# Shaping a minibinder for a bacterial pyrophosphokinase

A tryptophan on a helix, with a phenylalanine beside it and methionines close by, marked the site on our target, the bacterial enzyme 2-amino-4-hydroxy-6-hydroxymethyldihydropteridine pyrophosphokinase. We followed an 85-residue minibinder through rounds of swaps, each made on the best design so far, the current lead. All structures and shifts in binding came from computation, and no experiment checked them.

Target sequence: MYIKRRLNESLTTFKGLHFGSNLRSKSFHRYRVTVGIGGNVGDVKRRFEHLFTFFKRDKRVELLETSLILKNPPFGFMGQDDFLNSIIILQVSMQPFTFLDYLHRVEKKFARKRSFANAPRTLDLDIIFFDNRFMKTKRLTVPHASWFERESVMIPLMDINR

Starting binder: MAKKVKTIDKFNSKLLRRLSPEELAEVRRLKERLVRENEFRPGRLVKARVRLSSGIVIIILLPLGTDEEGNTRVEAAALLIPKER

The predicted pose of the binder on its target:
């Protein structure tokens, strides 16, 4: 069950038990990582709920906090699915490239989990911040190159408690 | 110790197009004050909601970190707040 709140004519937020939640977990993992999640095809909220459960069960990560879900309508609004975004805070021991590979495997797993509508592809996981590191390589730039340009990142970040 | 903190502005393109030069200068001064007044804690995000003299309300976000050479860096981002309720 989500509590819906309209921010303006274009933006809507959703808060529920699993999104907009500070889990107050303690972790033995070393690195605090900020992950942006997104999707716009099929039942995205249900997919986010499955992802929440996946991270809660996976011992390679500790789920610390989730932001509200932000809804953006697609440009050219004509019966297209809404684009939803959230921020998840994880604690991990993986190094940046290993964590990037891990996230790519998670994306693949959710692309095959079941048929969402037509386009199976529809979970994007982006590393926004990796602990306190500033790095720019061919494989990975952290902070994410566009983190400051996107309301879909900055508004959920305001919801994270610190 | 008090290594020089390098601040890099990452202002949102919509903000840059919306603000006058005077408003942008005000944002930069507010950013500099936030950098000076906050105790830096690695892995933490400094967040502020700020009203400009013009009445425009913005969010400033300051992730602090360390580059591969060990230098402390702050990225300063700002966003216009969507109208509430």
């Amino acid at each position: 069950m989500y509590i819906k709140r309209r921010l303006n004519e274009s933006l809507t937020t959703f808060k529920g038990l699993h999104f907009g939640s500070n889990l107050r977990s303690k972790s033995f993992h070393r690195y605090r990582v900020t992950v942006g999640i997104g999707g716009n095809v099929g039942d995205v909220k249900r997919r986010f709920e499955h992802l929440f459960t996946f991270f809660k069960r996976d011992k390679r990560v500790e789920l610390l906090e989730t932001s509200l879900i932000l809804k953006n309508p697609p440009f050219g609004f004509m019966g297209q699915d809404d684009f939803l975004n959230s921020i998840i805070i994880l604690q991990v021991s993986m190094q940046p490239f290993t964590f990037l590979d891990y996230l790519h495997r998670v994306e693949k797993k959710f692309a095959r989990k079941r048929s969402f509508a037509n386009a199976p592809r529809t979970l994007d996981l982006d590393i926004i911040f990796f602990d306190n590191r500033f790095m720019k390589t061919k494989r990975l730039t952290v902070p994410h190159a566009s983190w400051f340009e996107r309301e879909s990142v900055m508004i959920p970040l305001m919801d994270i408690n610190r | 110790m008090a290594k020089k903190v390098k601040t890099i502005d990452k202002f949102n393109s919509k903000l840059l197009r919306r603000l006058s030069p005077e408003e942008l200068a005000e944002v930069r001064r507010l950013k500099e004050r936030l950098v000076r007044e906050n105790e830096f804690r690695p892995g933490r995000l400094v967040k502020a909601r700020v009203r400009l003299s013009s009445g425009i309300v913005i969010i400033i976000l300051l992730p602090l970190g360390t580059d591969e050479e060990g230098n402390t860096r702050v990225e300063a981002a700002a966003l216009l707040i969507p109208k509430e309720r």

At the outset, the binder's strands lay across the target's Trp147, Phe148, Met154, Leu157 and Met158, and one strand paired with the backbone of the target's Asn132 and Phe134.

## Round 1: Phe11 and Lys83

We began with tryptophan in place of the binder's Phe11, on the first strand, and glutamate in place of Lys83, in the tail. Predicted affinity held steady, so the starting design remained the current lead. Either aromatic ring only grazed the target's Phe148 and Glu149, and position 83 only brushed its Leu7 region. Both positions seemed too peripheral to matter much.

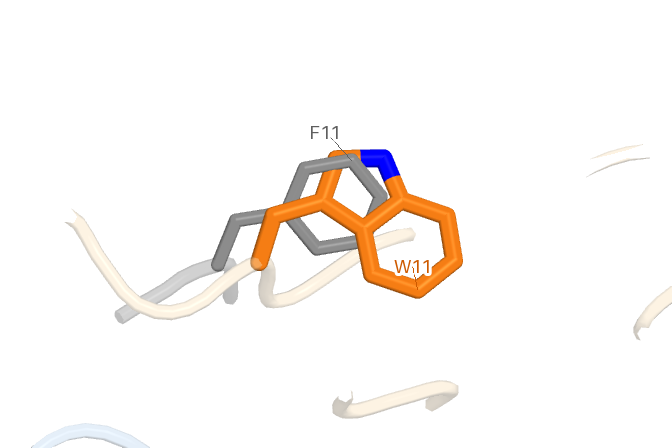
Tryptophan in place of binder Phe11, with the old side chain gray and the new one orange; target residues, blue in these close-ups, are too distant to appear. These views use one predicted model apiece and draw its polar contacts as dashes; some don't hold up in repeat predictions, and the text doesn't count them.

## Round 2: Lys10 and Pro63

Phenylalanine in place of the binder's Lys10, on the first strand, and threonine in place of the loop residue Pro63 were expected to reduce affinity sharply. Lys10 had rested on the target's Phe148, and Pro63 on its Phe129 and Trp147. The variant could not be placed reliably, so its contacts were unknown. Losing a rigid proline against aromatic rings might have hurt, but either swap could have been responsible.

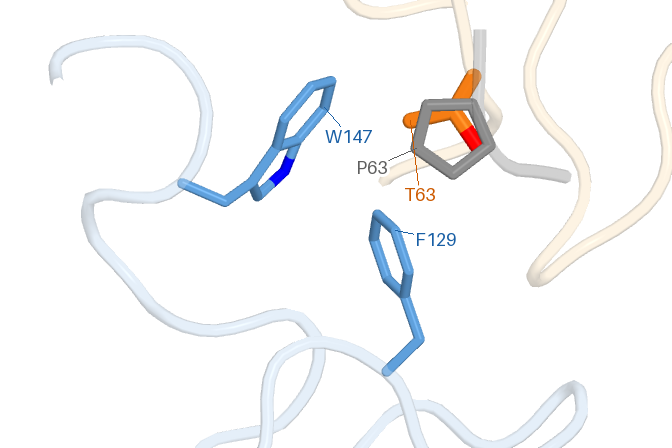
Threonine in place of binder Pro63, with target Phe129 and Trp147.

## Round 3: Lys14 and Glu84

Next came leucine in place of the binder's Lys14, on the first helix, and lysine in place of Glu84, in the tail. The pair was expected to reduce affinity and was dropped. Faint contacts with the target's Glu151 and Leu7, respectively, disappeared, and binder Glu68 left target Met135. Removing a positive charge near Glu151 was a plausible cost, though it was not tested alone.

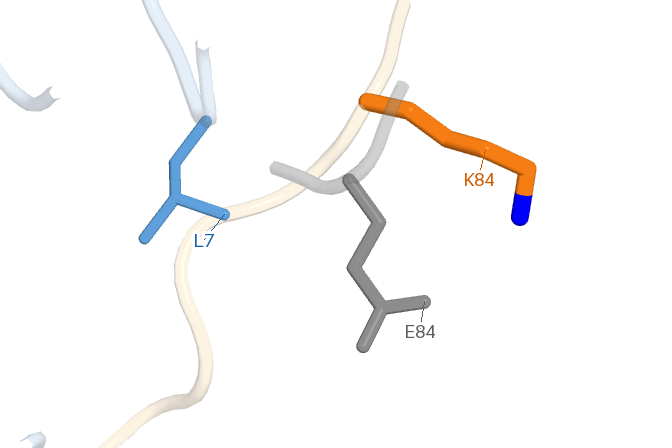
Lysine in place of binder Glu84, with target Leu7.

## Round 4: Lys10

Arginine in place of the binder's Lys10 made no appreciable difference to expected affinity and was not kept. Like lysine, it lay against the target's Phe148. Both offer a long stem and a positive tip, features that suit an aromatic face, which probably made them interchangeable.

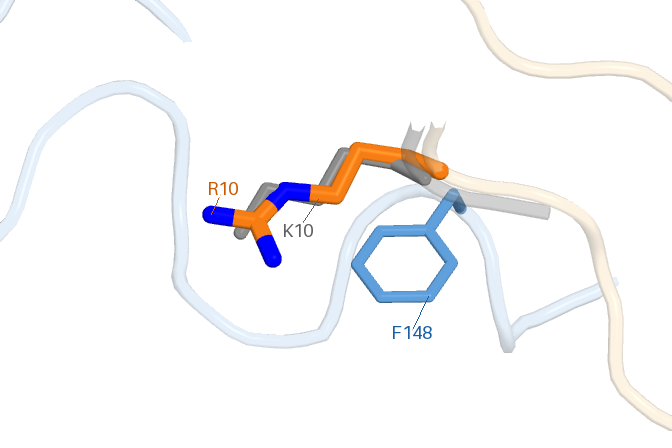
Arginine in place of binder Lys10, with target Phe148.

## Round 5: Arg85

With glutamine in place of Arg85, the binder's last residue, predicted affinity again stayed level. Arginine had found no lasting partner, whereas glutamine settled against the target's Asn8. A new contact at the chain's end apparently counted for little, and the current lead stood.

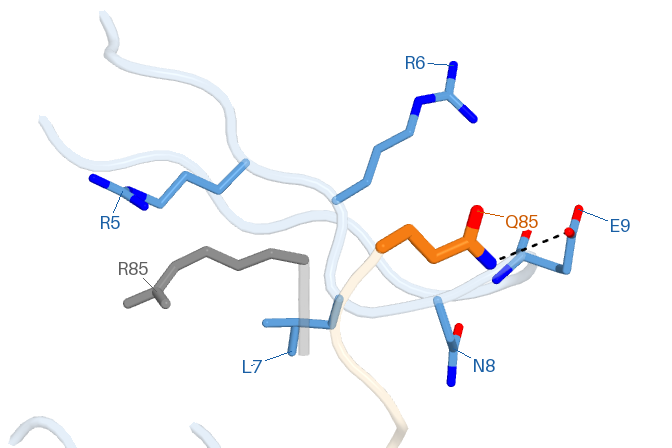
Glutamine in place of binder Arg85, with target Arg5 through Glu9.

## Round 6: Leu61 and Leu79

Methionine in place of the binder's Leu61, on the third strand, and glutamine in place of Leu79, on the fifth, were expected to enhance affinity. This design became the current lead.

Met61 met the same target residues as leucine had: Trp147, Met154, Leu157 and Met158. Its flexible chain may have fitted that hydrophobic patch more comfortably. Gln79 kept contact with target Met154 but gave up Glu151, and a polar group perhaps suited the patch's acidic border. Binder Gly43 also gained a backbone hydrogen bond to target Arg32. The credit belonged to the two swaps jointly.

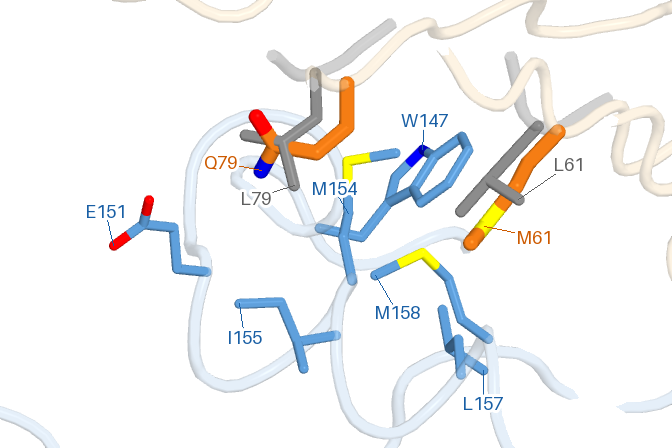
Methionine in place of binder Leu61 and glutamine in place of Leu79, with target Trp147, Glu151, Met154, Ile155, Leu157 and Met158.

## Round 7: Asn12

Serine in place of the binder's Asn12, in the loop before the first helix, was expected to enhance affinity greatly, and it joined Met61 and Gln79 in the current lead.

Asparagine had hydrogen-bonded to the backbone of target Phe148, while serine simply nestled against Glu149. Elsewhere, binder Gln79 gained a hydrogen bond to that glutamate's backbone, and binder Lys47 and Ile59 came against target Met158 and Met154, respectively. Binder Arg44 withdrew from the like-charged target Arg32, although binder Leu45 lost target Phe129. The smaller side chain may have let the whole binder seat itself better.

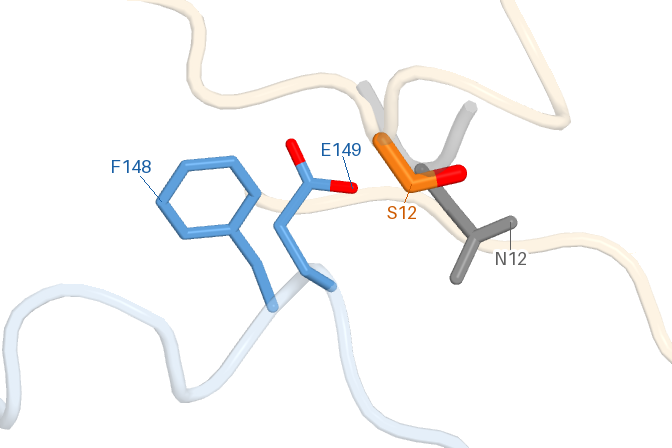
Serine in place of binder Asn12, with target Phe148 and Glu149.

## Round 8: Lys10 and Lys14

Glycine in place of the binder's Lys10, together with leucine in place of Lys14, brought a large expected reduction in affinity. Glycine had no side chain to cover the target's Phe148. In the current lead, Lys14 formed a salt bridge with target Glu151, which uncharged leucine could not supply. Either loss might have contributed, and both lysines stayed.

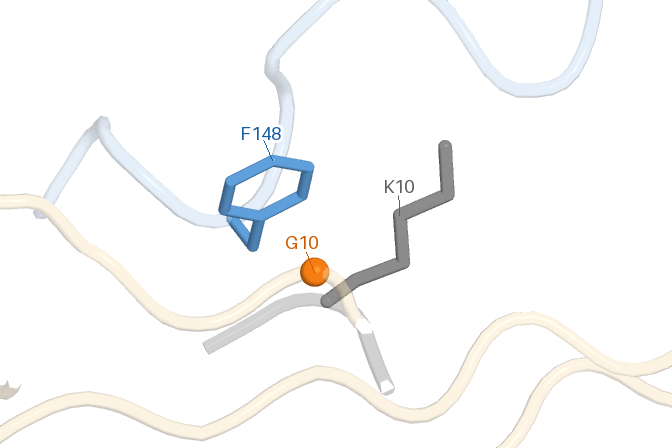
Glycine in place of binder Lys10, with target Phe148.

## Round 9: Lys47 and Gly65

We then saw asparagine in place of the binder's Lys47, on the second strand, and alanine in place of Gly65, on the fourth. Affinity was expected to fall steeply, and neither was retained.

Lys47 had lain along target Met158 and hydrogen-bonded to the backbone of Leu157, Met158 and Ile160. Such carbonyls at a helix end welcome a positive charge, and the shorter, neutral asparagine made no lasting contact. Ala65 only skimmed target Asn132, but its neighbor Thr66 lost a backbone bond to target Phe134. Each swap thus had a plausible way to do harm.

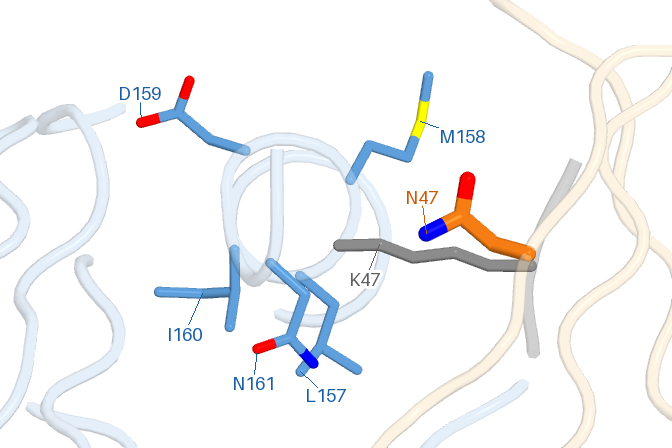
Asparagine in place of binder Lys47, with target Leu157 through Asn161.

## Round 10: Arg73

Alanine in place of the binder's Arg73, on the fifth strand, was expected to reduce affinity, so arginine remained. Both touched the target's Phe134, but a methyl group presumably covered less of the ring and offered it no positive charge. Binder Arg44 also drifted back toward target Arg32, and binder Lys47 lost its packing against target Met158.

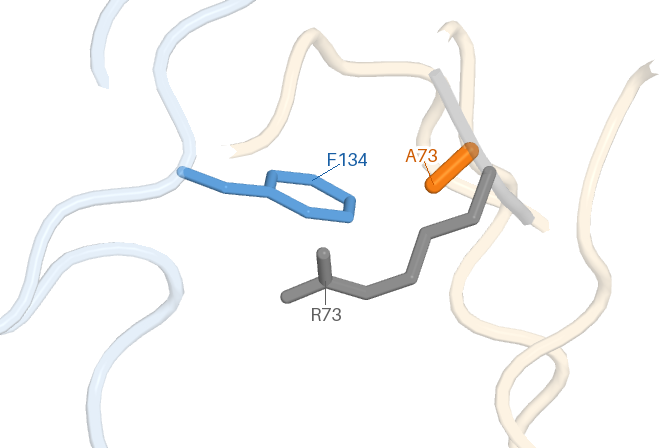
Alanine in place of binder Arg73, with target Phe134.

## Round 11: Glu84

Expected affinity was essentially unmoved by arginine in place of the binder's Glu84. Glutamate had leaned on the target's Leu7, whereas arginine sat near its Arg5. That meeting of like charges seemed harmless in the tail, hinting that the swap at position 14 had mattered more in round 3. The current lead kept its glutamate.

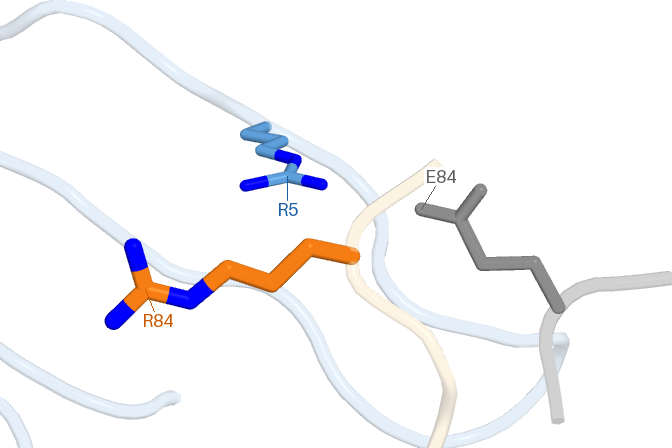
Arginine in place of binder Glu84, with target Arg5 and the old binder laid onto the new pose.

## Round 12: Ser13

Lysine in place of Ser13, on the binder's first helix, left predicted affinity about where it was and was not adopted. Serine had hydrogen-bonded to the target's Glu149 through both backbone and side chain. Lysine preserved the backbone bond and lay against the glutamate, which apparently was a fair exchange.

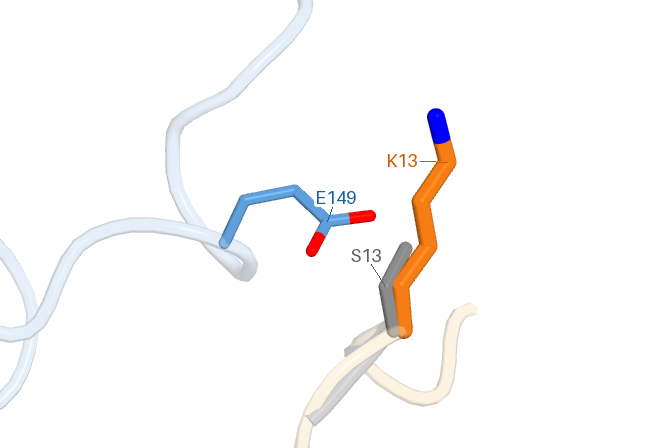
Lysine in place of binder Ser13, with target Glu149.

## Round 13: Gly43

A large reduction in affinity was expected with tyrosine in place of Gly43, in a binder loop, and the swap was discarded. Glycine had hardly reached the target's Arg32 and Arg162, while tyrosine pressed against its Asp131 and Asn132. The added contacts did not explain the loss, though the bulky ring may have crowded this polar rim or strained a loop that needed glycine's flexibility.

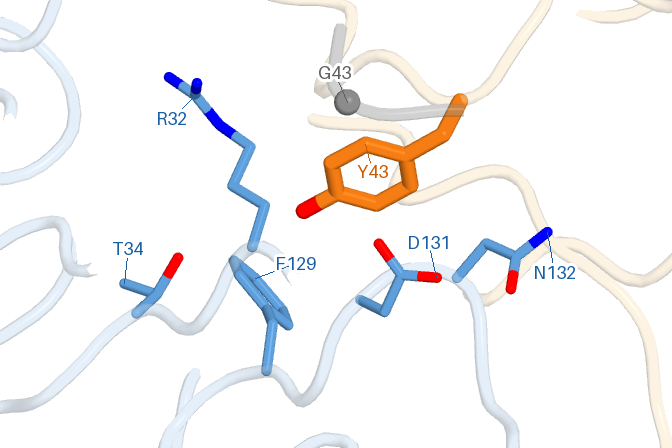
Tyrosine in place of binder Gly43, with target Arg32, Thr34, Phe129, Asp131 and Asn132.

## Round 14: Glu68

Arginine in place of Glu68, in another binder loop, was expected to reduce affinity severely. Glutamate had only light contact with the target's Phe134, Met135 and Thr137, and arginine held none. So small a change in contacts did not account for the result, although reversing the charge beside a lysine- and arginine-rich target loop might have. Glu68 stayed.

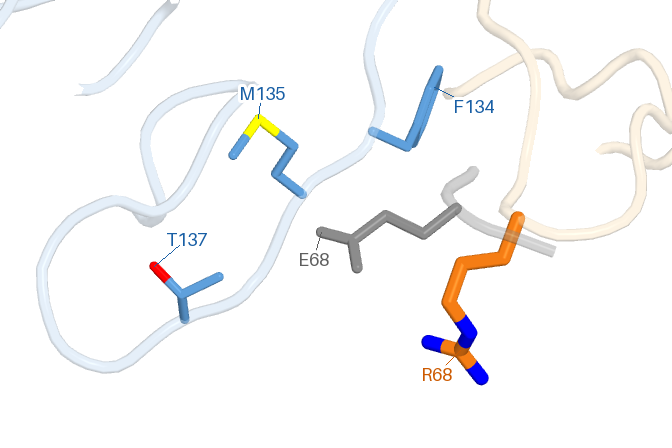
Arginine in place of binder Glu68, with target Phe134, Met135 and Thr137.

## Round 15: Ser13 and Thr66

Lysine in place of the binder's Ser13 returned, now with isoleucine in place of Thr66 on the fourth strand. Neither a gain nor a loss of affinity was expected, and the current lead stood. Lys13 met target Glu149 as before, and Ile66 maintained threonine's backbone bonds to target Asn132 and Phe134. Both branched side chains favor strands, so either could presumably support the pairing.

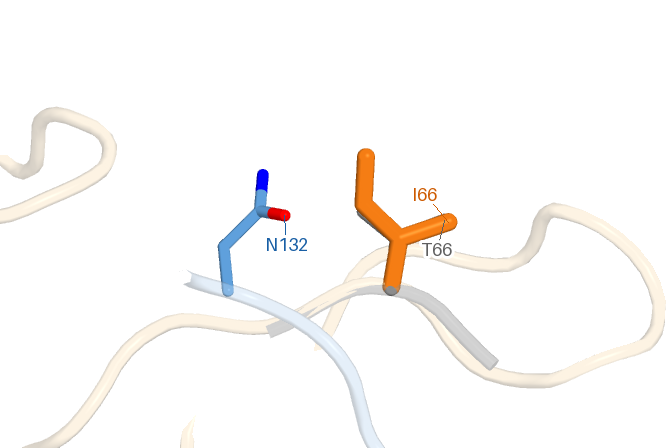
Isoleucine in place of binder Thr66, with target Asn132.

## Round 16: Glu84

For aspartate in place of the binder's Glu84, the affinity prediction was much the same, and the swap was left behind. The shorter acid merely brushed the target's Arg5 and Leu7, where glutamate had rested on Leu7. Again, this tail contact appeared dispensable.

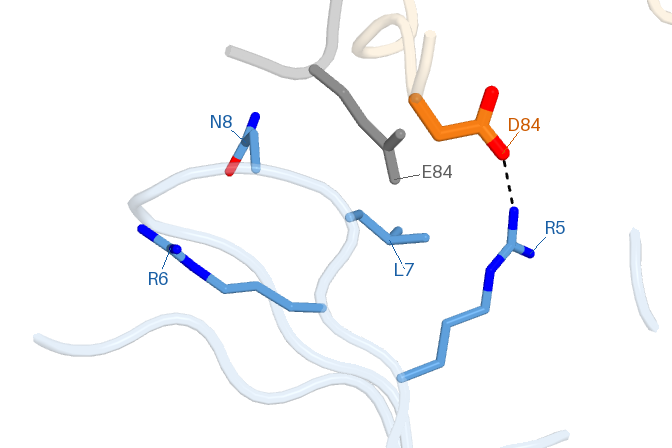
Aspartate in place of binder Glu84, with target Arg5 through Asn8.

## Round 17: Gly43 and Met61

Asparagine in place of the binder's Gly43 and leucine in place of Met61 were together expected to reduce affinity, so neither was kept. Asn43 replaced glycine's faint contacts with hydrogen bonds to the target's Arg32, Asp131 and Asn132, while Leu61 touched the same hydrophobic patch as methionine. The contacts gave no reason for the decline. Loop strain or a poorer leucine fit would each have agreed with earlier rounds.

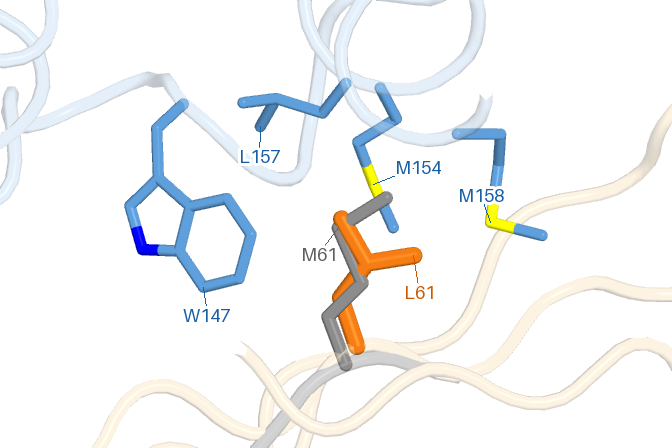
Leucine in place of binder Met61, with target Trp147, Met154, Leu157 and Met158.

## What this target wants

The best design emerged in round 7, carrying Ser12, Met61 and Gln79. It was expected to enhance affinity greatly over the start, and its interface was modelled with confidence.

Final binder: MAKKVKTIDKFSSKLLRRLSPEELAEVRRLKERLVRENEFRPGRLVKARVRLSSGIVIIIMLPLGTDEEGNTRVEAAAQLIPKER

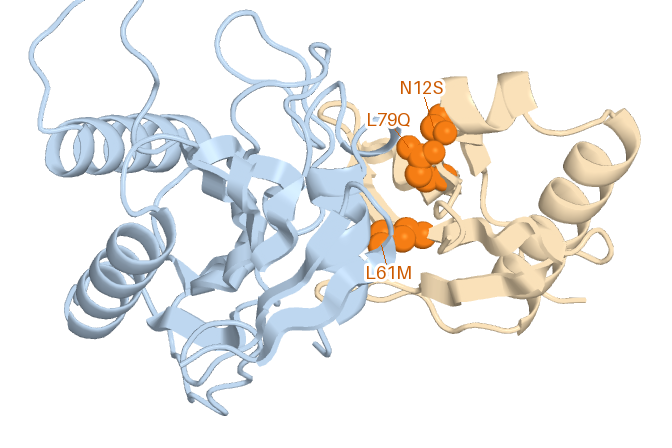
The whole final complex, with the target pale blue, the binder pale orange and side chains that differ from the start as orange spheres.

The predictions favored a hydrophobic center, with binder Ile59, Met61, Pro63 and Ala77 covering the target's patch around Trp147, Met154 and Met158. At its border, they favored a small serine at binder position 12 and, alongside Met61, a polar glutamine at 79 that reached the backbone of target Phe148 and Glu149.

Around that center, the favored designs kept long, positive binder side chains: lysine or arginine at 10 against target Phe148, Lys14 by target Glu151, Lys47 at the target's helix end and Arg73 against target Phe134. Of these, only Arg73 had its removal tested alone. Binder positions 13 and 66 tolerated the swaps tried while keeping their backbone bonds, and the tail offered little to gain.

The predictions argued against bulk at binder Gly43, a positive charge in place of Glu68, and trimming or neutralizing those long basic side chains. Above all, they favored a well-seated interface over extra contacts at its edge.